Antibody variants against the Winkia protein HMPREF9240_00860

The target was HMPREF9240_00860, a UPF0102 protein from Winkia. Its site combined the end of a helix and the following loop with neighboring strands.

Target sequence: MSGEIGNAGESLACKVLTDAGLVILERNWRAGHLEADIVAFDPAAGTTVICEVKTRRSRVAGAPVEAVDHKKMVHLRALASEWIRRHGPTLMRIDVVGIDCVIPPRVTYIRGVQ

Starting antibody Fv: VH: QVQLQESGPGLVKPSETLSLTCTVSGFSVGSYHWHWVRQAPGKGLEWLGVIKFDGDTDYNTPFTSRLTISVDTSKNQFSLKLSSVTAADTAVYYCARSLNLGFDHWGQGTLVTVSS VL: EIVLTQSPDFQSVTPKEKVTITCRASQSKSRIAHWYQQKPDQSPKLLIKHTPVLMSGIPSRFSGSGSGTDFTLTINSLEAEDAATYYCQQLSDDPVTFGQGTKLEIK

Modelled complex:
């Protein structure tokens, strides 16, 4: 039911990332009870990227992409650590793609959130 | 700068244990994942197993009962033991480092022949 | 276990020709492939990781593409030094597997 909007958002995010030169490695990658929306590789930076996709039904045009809260950042860093444990050391980065569900969709891509 | 060098006996008798060591220079053996891959004469590549930087190992299914991979951080080495060998285990054995499961550094390989 | 089937097993080619090697996975669990070159009596060498990313020092005549179950290594304008056996590898939680190899000879 709600998966159609999430799937469309993730597919749009994958296009945003590939247009930016990244290679998609995994979608919906699971490690224990945690799940990364997208795992990608940035060849220009030599960096493996965990990308969080945030979708919102916007009632306020131009509202900033909500910063990933502290609890979610802890989860994303745990996913990065598990990626390294399974695949060996690599530079890691966390990115966010924010999608406001307006027509046409408004996309914000933030590289390297804190 | 990263160099891997296999060493060990080139001839092993059937039913005995094949034992090889990979000496690593340029990086700490405790910082990466390390693999053994072999290639029988005229054949393709066969992955044997991995030892991870946390000490966990994963072995290819046909070898789970015969294969042990270990690490010695004080000597910056990791090792292979394959028990109960037969002629089918004759191969060139390579050690390798992985980065995101791509094998970006390989040793030069050592031929091990299993023969009476 | 993911079985990787390469095509062709062998090809004899003329310098300057375009060569295409395919790798088909038995399951669509990964979206990427790695490619290795192995010359006679040498260790394998990683050419391409993550499908399209050339390793440092690899000539631009090499390229990789594909997704899902079908991956392709292309050599544009083949050189004599490219005579080798080529292997694909697909990333998975299953045991690491390689394709059976494709041997290229230069005429």
């Amino acid at each position: 039911m709600s998966g159609e909007i999430g799937n469309a958002g993730e597919s749009l995010a994958c296009k945003v990332l590939t247009d930016a030169g990244l290679v998609i490695l995994e979608r919906n990658w699971r490690a224990g009870h945690l799940e990364a929306d997208i795992v990608a590789f940035d060849p220009a930076a030599g960096t493996t990227v965990i990308c969080e996709v945030k979708t919102r039904r916007s009632r306020v045009a131009g509202a900033p992409v909500e910063a990933v809260d502290h609890k979610k950042m802890v989860h994303l860093r745990a996913l990065a650590s598990e990626w390294i444990r399974r695949h060996g050391p690599t530079l890691m980065r966390i990115d966010v793609v924010g999608i406001d569900c307006v027509i046409p969709p408004r996309v914000t891509y933030i590289r390297g959130v804190q | 700068q990263v160099q891997l060098q296999e060493s060990g006996p080139g001839l092993v008798k059937p039913s005995e244990t094949l034992s090889l060591t990979c000496t690593v220079s340029g990086f700490s053996v405790g910082s990466y994942h390390w693999h053994w891959v072999r290639q029988a004469p005229g054949k393709g590549l066969e992955w044997l197993g991995v030892i991870k930087f946390d000490g966990d190992t994963d072995y290819n299914t046909p070898f789970t009962s015969r294969l042990t991979i270990s690490v010695d951080t004080s000597k910056n080495q990791f090792s292979l033991k394959l028990s109960s060998v037969t002629a089918a285990d004759t191969a060139v054995y390579y050690c390798a480092r992985s980065l995101n499961l791509g094998f970006d550094h390989w040793g030069q390989g050592t031929l091990v022949t299993v023969s009476s | 276990e993911i079985v990787l089937t390469q095509s062709p097993d062998f090809q004899s080619v003329t310098p300057k020709e375009k060569v295409t090697i395919t790798c088909r996975a038995s399951q669509s669990k990964s979206r990427i492939a790695h490619w290795y070159q192995q010359k006679p009596d040498q260790s394998p060498k990683l050419l391409i990781k993550h499908t399209p990313v050339l390793m440092s020092g690899i000539p631009s005549r090499f390229s990789g593409s594909g997704s899902g179950t079908d991956f392709t290594l292309t050599i544009n304008s083949l050189e004599a030094e490219d005579a080798a056996t080529y292997y694909c590898q697909q990333l998975s939680d299953d045991p690491v597997t390689f394709g059976q190899g494709t041997k290229l000879e230069i005429k």

All structures and binding effects here were computed, and it would take experiments to confirm them. HC and LC mark the antibody's heavy and light chains, each numbered sequentially, and residues without a chain label belong to the target. Each design was compared with the reference, the best design up to that point.

In the starting model, the HC loops met Ile84, Arg85 and His87 on the target's helix and Gly88 and Pro89 just beyond it. The LC lay against Val23, Leu25, Arg27 and Phe41 on the strands and the nearby Pro43.

The first design, HC Asn100Leu in CDR-H3, was predicted to bind more weakly. The asparagine had only grazed Thr48 and Thr90, and with leucine the antibody could not be placed reliably. Such light contacts explained little, though a polar amide may have suited the loop better than a hydrocarbon.

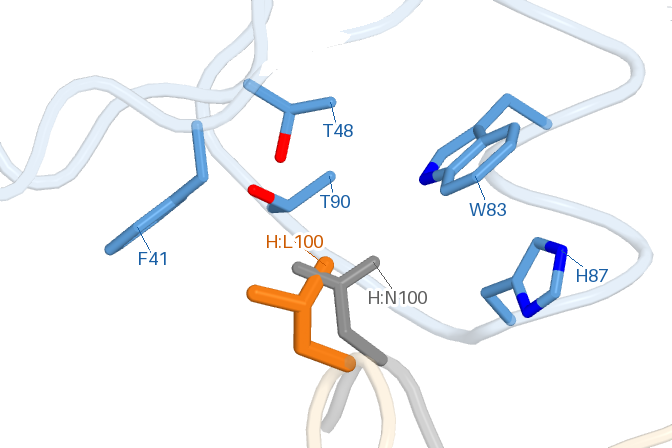
HC Asn100Leu is shown with the old side chain in gray, the new one in orange, and target Phe41, Thr48, Trp83, His87 and Thr90 in blue. Dashes in these pictures mark polar contacts in a single prediction; the description keeps to bonds found in a majority of the models.

HC Asp54Ser, in CDR-H2, came out behind in the prediction. The aspartate had been just within reach of Arg85, while the serine variant had no dependable pose. Removing a negative charge near that arginine plausibly cost some attraction.

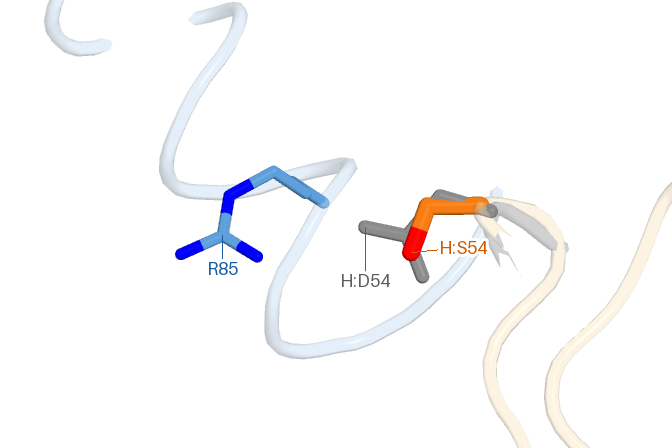
HC Asp54Ser is shown with target Arg85.

With HC Lys52Gly, in the same loop, predicted binding was reduced. The lysine had held a positive charge close to Arg85, yet removing it left the binding mode uncertain. Glycine may have loosened the loop enough to outweigh any relief from repulsion.

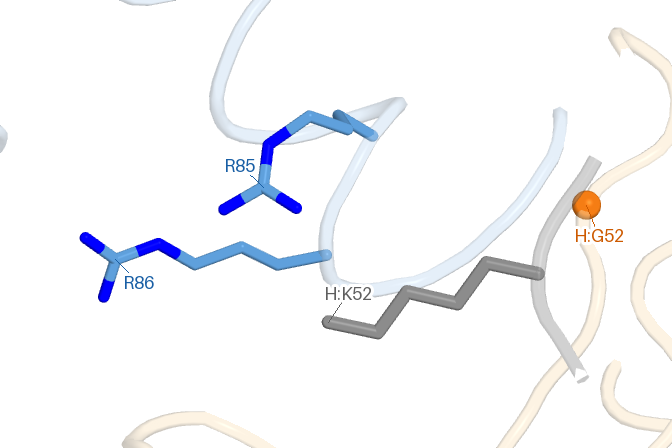
HC Lys52Gly appears with target Arg85 and Arg86.

Pairing HC His33Leu in CDR-H1 with LC Arg31Asp in CDR-L1 was computed to be unfavorable. The histidine had rested against Arg85 and Gly88 and hydrogen-bonded to the Arg85 backbone, while the LC arginine had pressed against the like-charged Arg27. No trustworthy pose emerged. Leucine's side chain could not have made that hydrogen bond, but either edit might have been responsible.

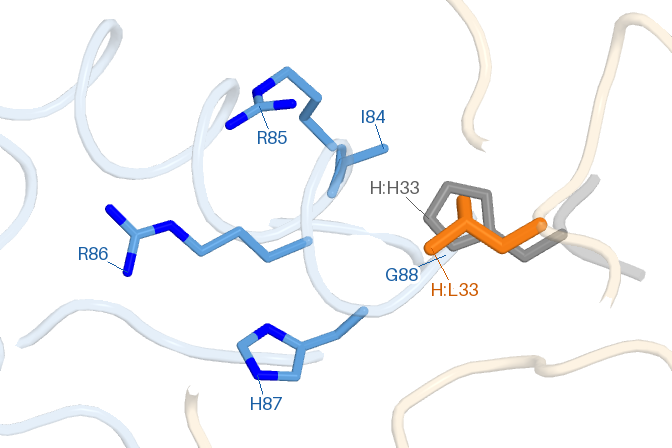
HC His33Leu is drawn with target residues Ile84 through Gly88.

HC Ser98Tyr, in CDR-H3, was predicted to bind more tightly, and this design became the reference. Like the serine, the tyrosine only brushed His87. Elsewhere, HC Phe53 gained packing against Gly88, and LC Arg31 lost its packing against Arg27. The larger ring may therefore have helped indirectly, by adjusting how the antibody sat.

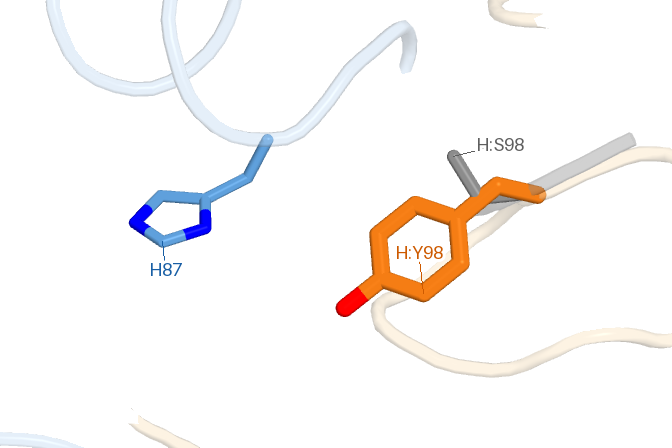
HC Ser98Tyr is shown with target His87.

HC Lys52Arg left predicted binding essentially unchanged and was not kept. Arginine, like lysine, put a positive charge near Arg85, so the local chemistry stayed much the same.

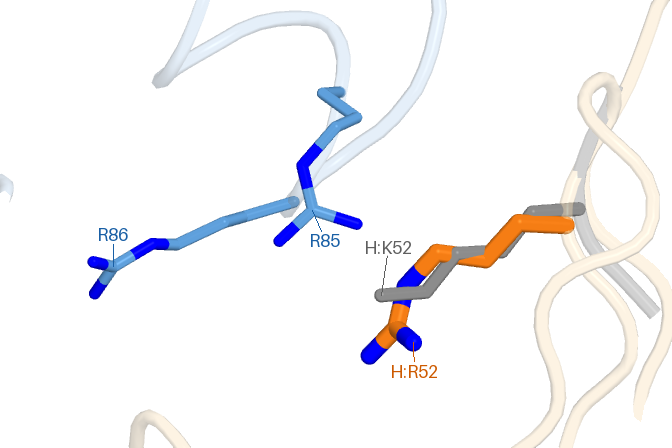
HC Lys52Arg appears with target Arg85 and Arg86.

LC Ile32Val, in CDR-L1, came out ahead in the prediction and was carried forward. Both side chains lay against Leu25, so the contacts did not explain the gain. Valine, one carbon smaller, may have fitted that hydrophobic spot more comfortably.

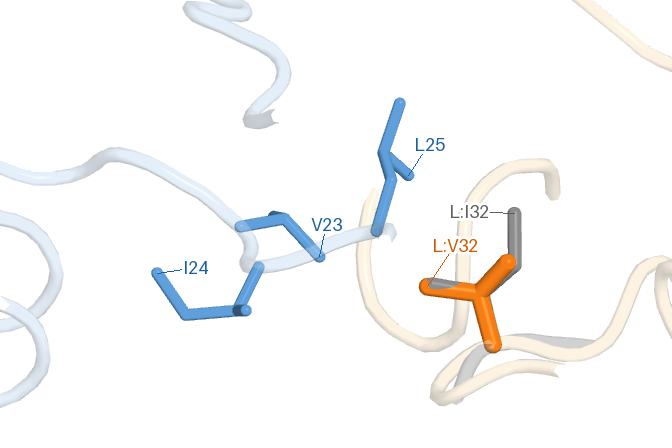
LC Ile32Val is drawn with target Val23, Ile24 and Leu25.

A design with HC Ser31Phe and HC Tyr32Trp, both in CDR-H1, was predicted to bind far more weakly. The tyrosine had leaned on Pro89, which the serine had only skimmed, and the variant could not be positioned with confidence. Two enlarged neighbors may have crowded the target's loop, although neither was tested alone.

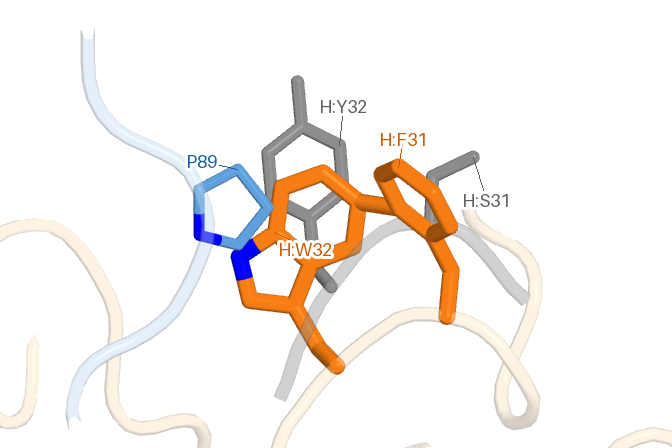
HC Ser31Phe and HC Tyr32Trp are shown with target Pro89.

HC His33Asn together with LC Arg31Lys came out far behind in the prediction. In the current reference, the histidine lay against Gly88 and the arginine against Leu25. Asparagine traded that Gly88 packing for a hydrogen bond to the Arg85 backbone, and lysine touched both Ile24 and Leu25. These reasonable-looking contacts did not account for so large a drop, though losing the histidine ring may have contributed.

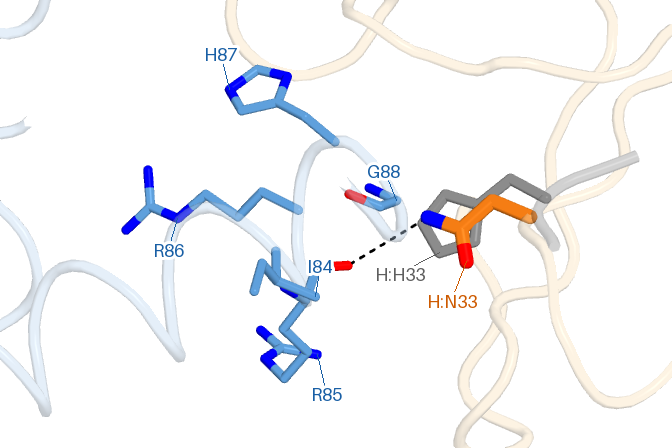
HC His33Asn appears with target residues Ile84 through Gly88.

The combination of HC His33Thr, HC Leu101Pro and LC Leu91Val was computed to be strongly unfavorable. HC Leu101, in CDR-H3, had nestled against Leu25, Trp83 and His87, spanning strand and helix. The HC histidine had covered Gly88, and LC Leu91, in CDR-L3, had lightly touched Leu25, Glu26 and His87. The variant gave no reliable pose. Proline could have removed hydrophobic contact and bent the loop, but its effect was not separable from the others.

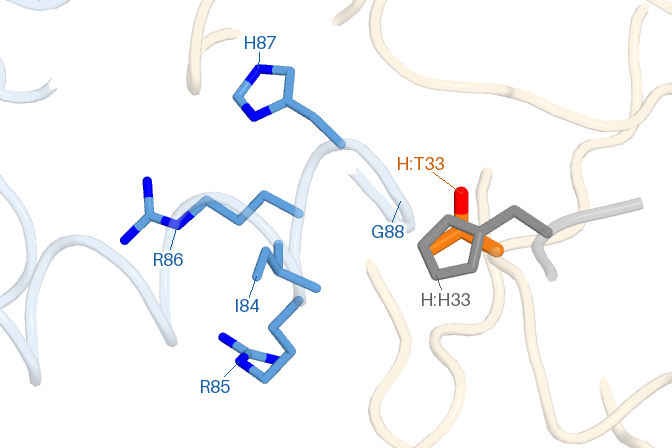
HC His33Thr is drawn with target residues Ile84 through Gly88.

With HC Phe53Trp, HC Asp54Ala and LC Ser30Gly, predicted binding was greatly reduced. In the reference, the phenylalanine sat against Ile84, Gly88 and Pro89, the aspartate formed a salt bridge with Arg85, and the CDR-L1 serine had no lasting contact. The new complex was too uncertain to interpret. Losing the acid was one plausible cause, consistent with HC Asp54Ser, and the bulkier ring was another.

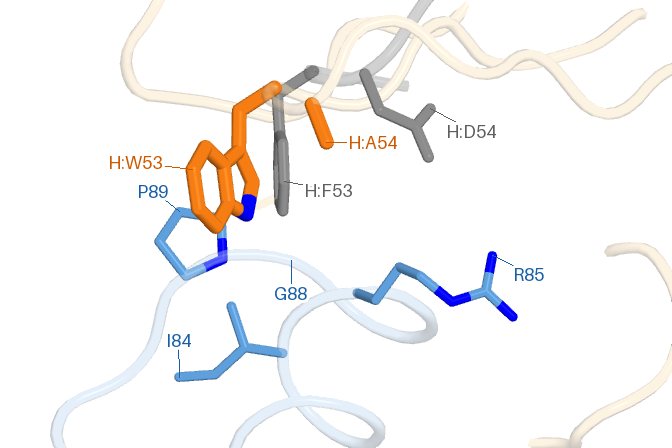
HC Phe53Trp and HC Asp54Ala are shown with target Ile84, Arg85, Gly88 and Pro89.

HC Lys52Ile with LC Lys29Arg was predicted to bind much more weakly. The HC lysine had been at the fringe of Arg85 and Arg86, and the CDR-L1 lysine had made no consistent contact. No convincing pose was found. Taken with the glycine result, this hinted that HC position 52 preferred a long polar side chain, though the LC edit could also have mattered.

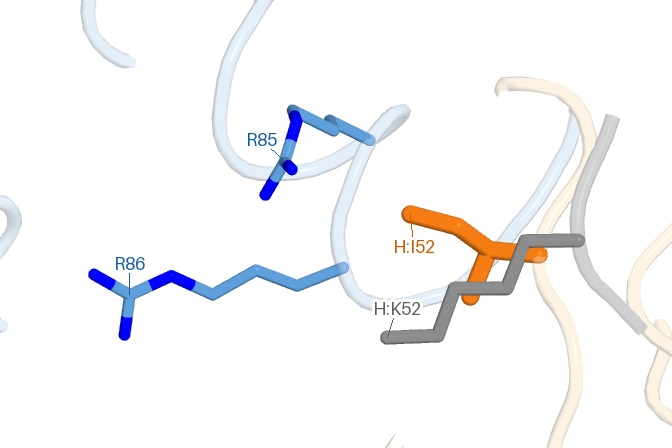
HC Lys52Ile appears with target Arg85 and Arg86.

HC Gly55Arg, in CDR-H2, came out about level in the prediction, so the reference stood. Neither residue engaged the target steadily, which probably explained why so different a side chain was tolerated.

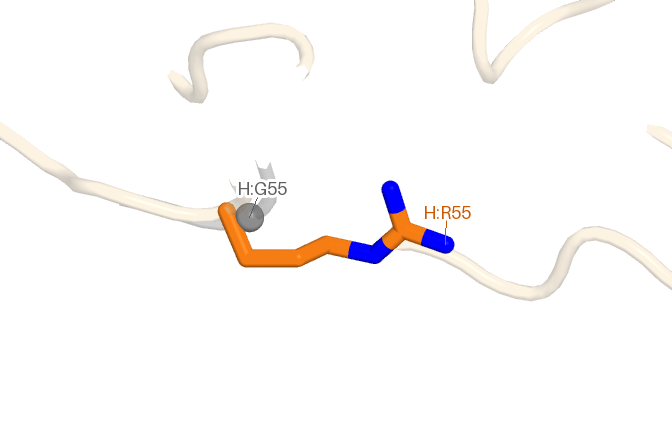
HC Gly55Arg is shown with no target residue near enough to be drawn.

When HC Lys52Arg was combined with LC Leu91Ser, predicted binding was greatly improved, and both edits entered the reference. Where lysine had only grazed Arg85 and Arg86, arginine hydrogen-bonded to the Arg86 backbone. The serine kept the leucine's faint contact with His87 but not those with Leu25 and Glu26, and HC Tyr98 gained a hydrogen bond to His87. Since the arginine alone had been neutral in an earlier reference, the smaller LC residue may have let the helix settle closer, perhaps in cooperation with it. The serine was never tested alone.

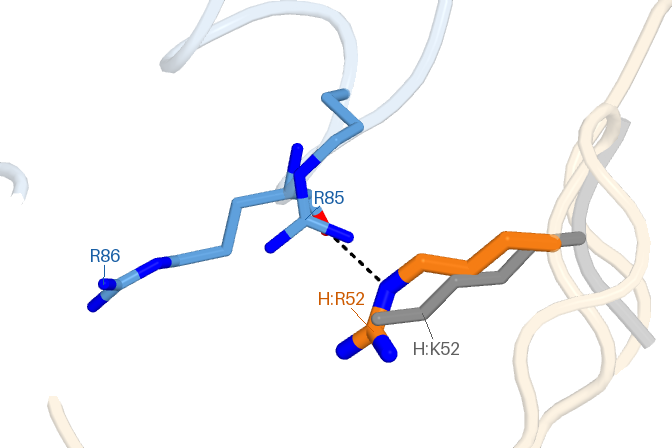
HC Lys52Arg is drawn with target Arg85 and Arg86.

A design carrying LC Val53Ile, LC Ser92Thr and LC Pro95Ser was computed to be favorable and became the reference. In CDR-L2, isoleucine kept the valine's contact with Pro43 and also reached Phe41, against which the framework residue LC Lys49 no longer packed. In CDR-L3, the light touch at LC position 92 moved from Glu26 to His87, while LC position 95 had no stable contact before or after. HC Asp58 gained a salt bridge with Arg86, and HC Arg52 now lay against that same arginine despite their like charges. Either the added hydrophobic reach or the shift around Arg86 could have helped, and no single edit could be credited.

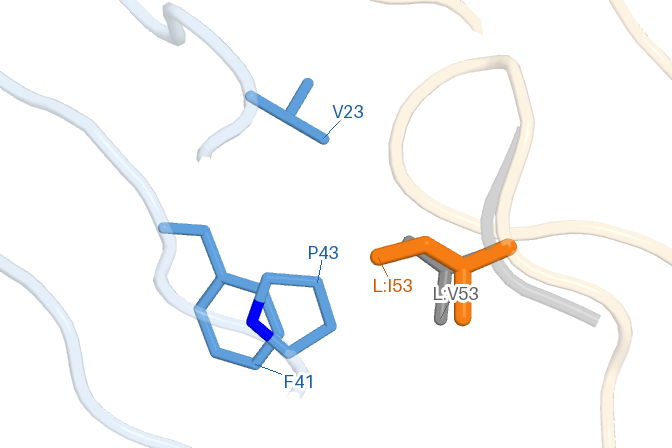
LC Val53Ile is shown with target Val23, Phe41 and Pro43.

That design was the best overall, far ahead of the start in the prediction and with a confidently modelled interface. It carried HC Lys52Arg and HC Ser98Tyr, along with LC Ile32Val, LC Val53Ile, LC Leu91Ser, LC Ser92Thr and LC Pro95Ser.

Final sequences: VH: QVQLQESGPGLVKPSETLSLTCTVSGFSVGSYHWHWVRQAPGKGLEWLGVIRFDGDTDYNTPFTSRLTISVDTSKNQFSLKLSSVTAADTAVYYCARYLNLGFDHWGQGTLVTVSS VL: EIVLTQSPDFQSVTPKEKVTITCRASQSKSRVAHWYQQKPDQSPKLLIKHTPILMSGIPSRFSGSGSGTDFTLTINSLEAEDAATYYCQQSTDDSVTFGQGTKLEIK

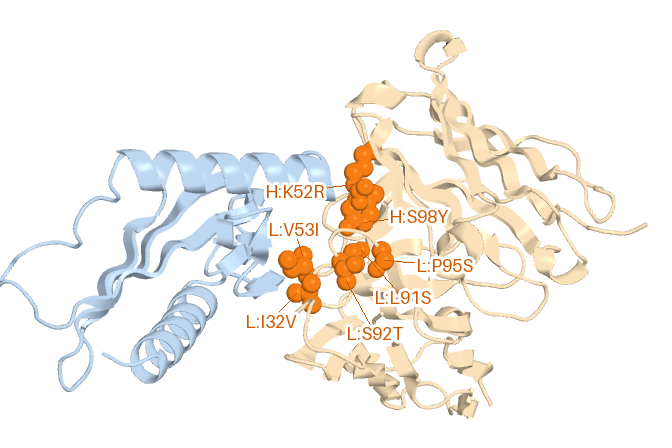
The final complex is shown with the target in pale blue, the antibody in pale orange, and side chains that differ from the start as orange spheres.

At the target's helix, the predictions favored acids at HC positions 54, 56 and 58 facing Arg85 and Arg86. They also favored hydrogen bonds from HC Arg52 to the Arg86 backbone and from HC Tyr98 to His87, accompanied by a small serine at LC position 91. LC Asp93, never varied, added hydrogen bonds to Trp29 and His87. The rings of HC Tyr32, HC His33 and HC Phe53 covered the helix end and loop, while HC Leu101 bridged to the strands. There, the favored design held the hydrophobic patch of Val23, Leu25, Phe41 and Pro43 with LC Val32, LC His50, LC Pro52 and LC Ile53, and LC Arg31 paired its backbone with that of Leu25.

The predictions argued against removing the acid at HC position 54, or placing glycine at HC position 52 or leucine at HC position 100. With less certainty, because those edits came in groups, they also disfavored isoleucine at HC position 52, replacing HC His33, enlarging the residues around Pro89, and proline at HC position 101.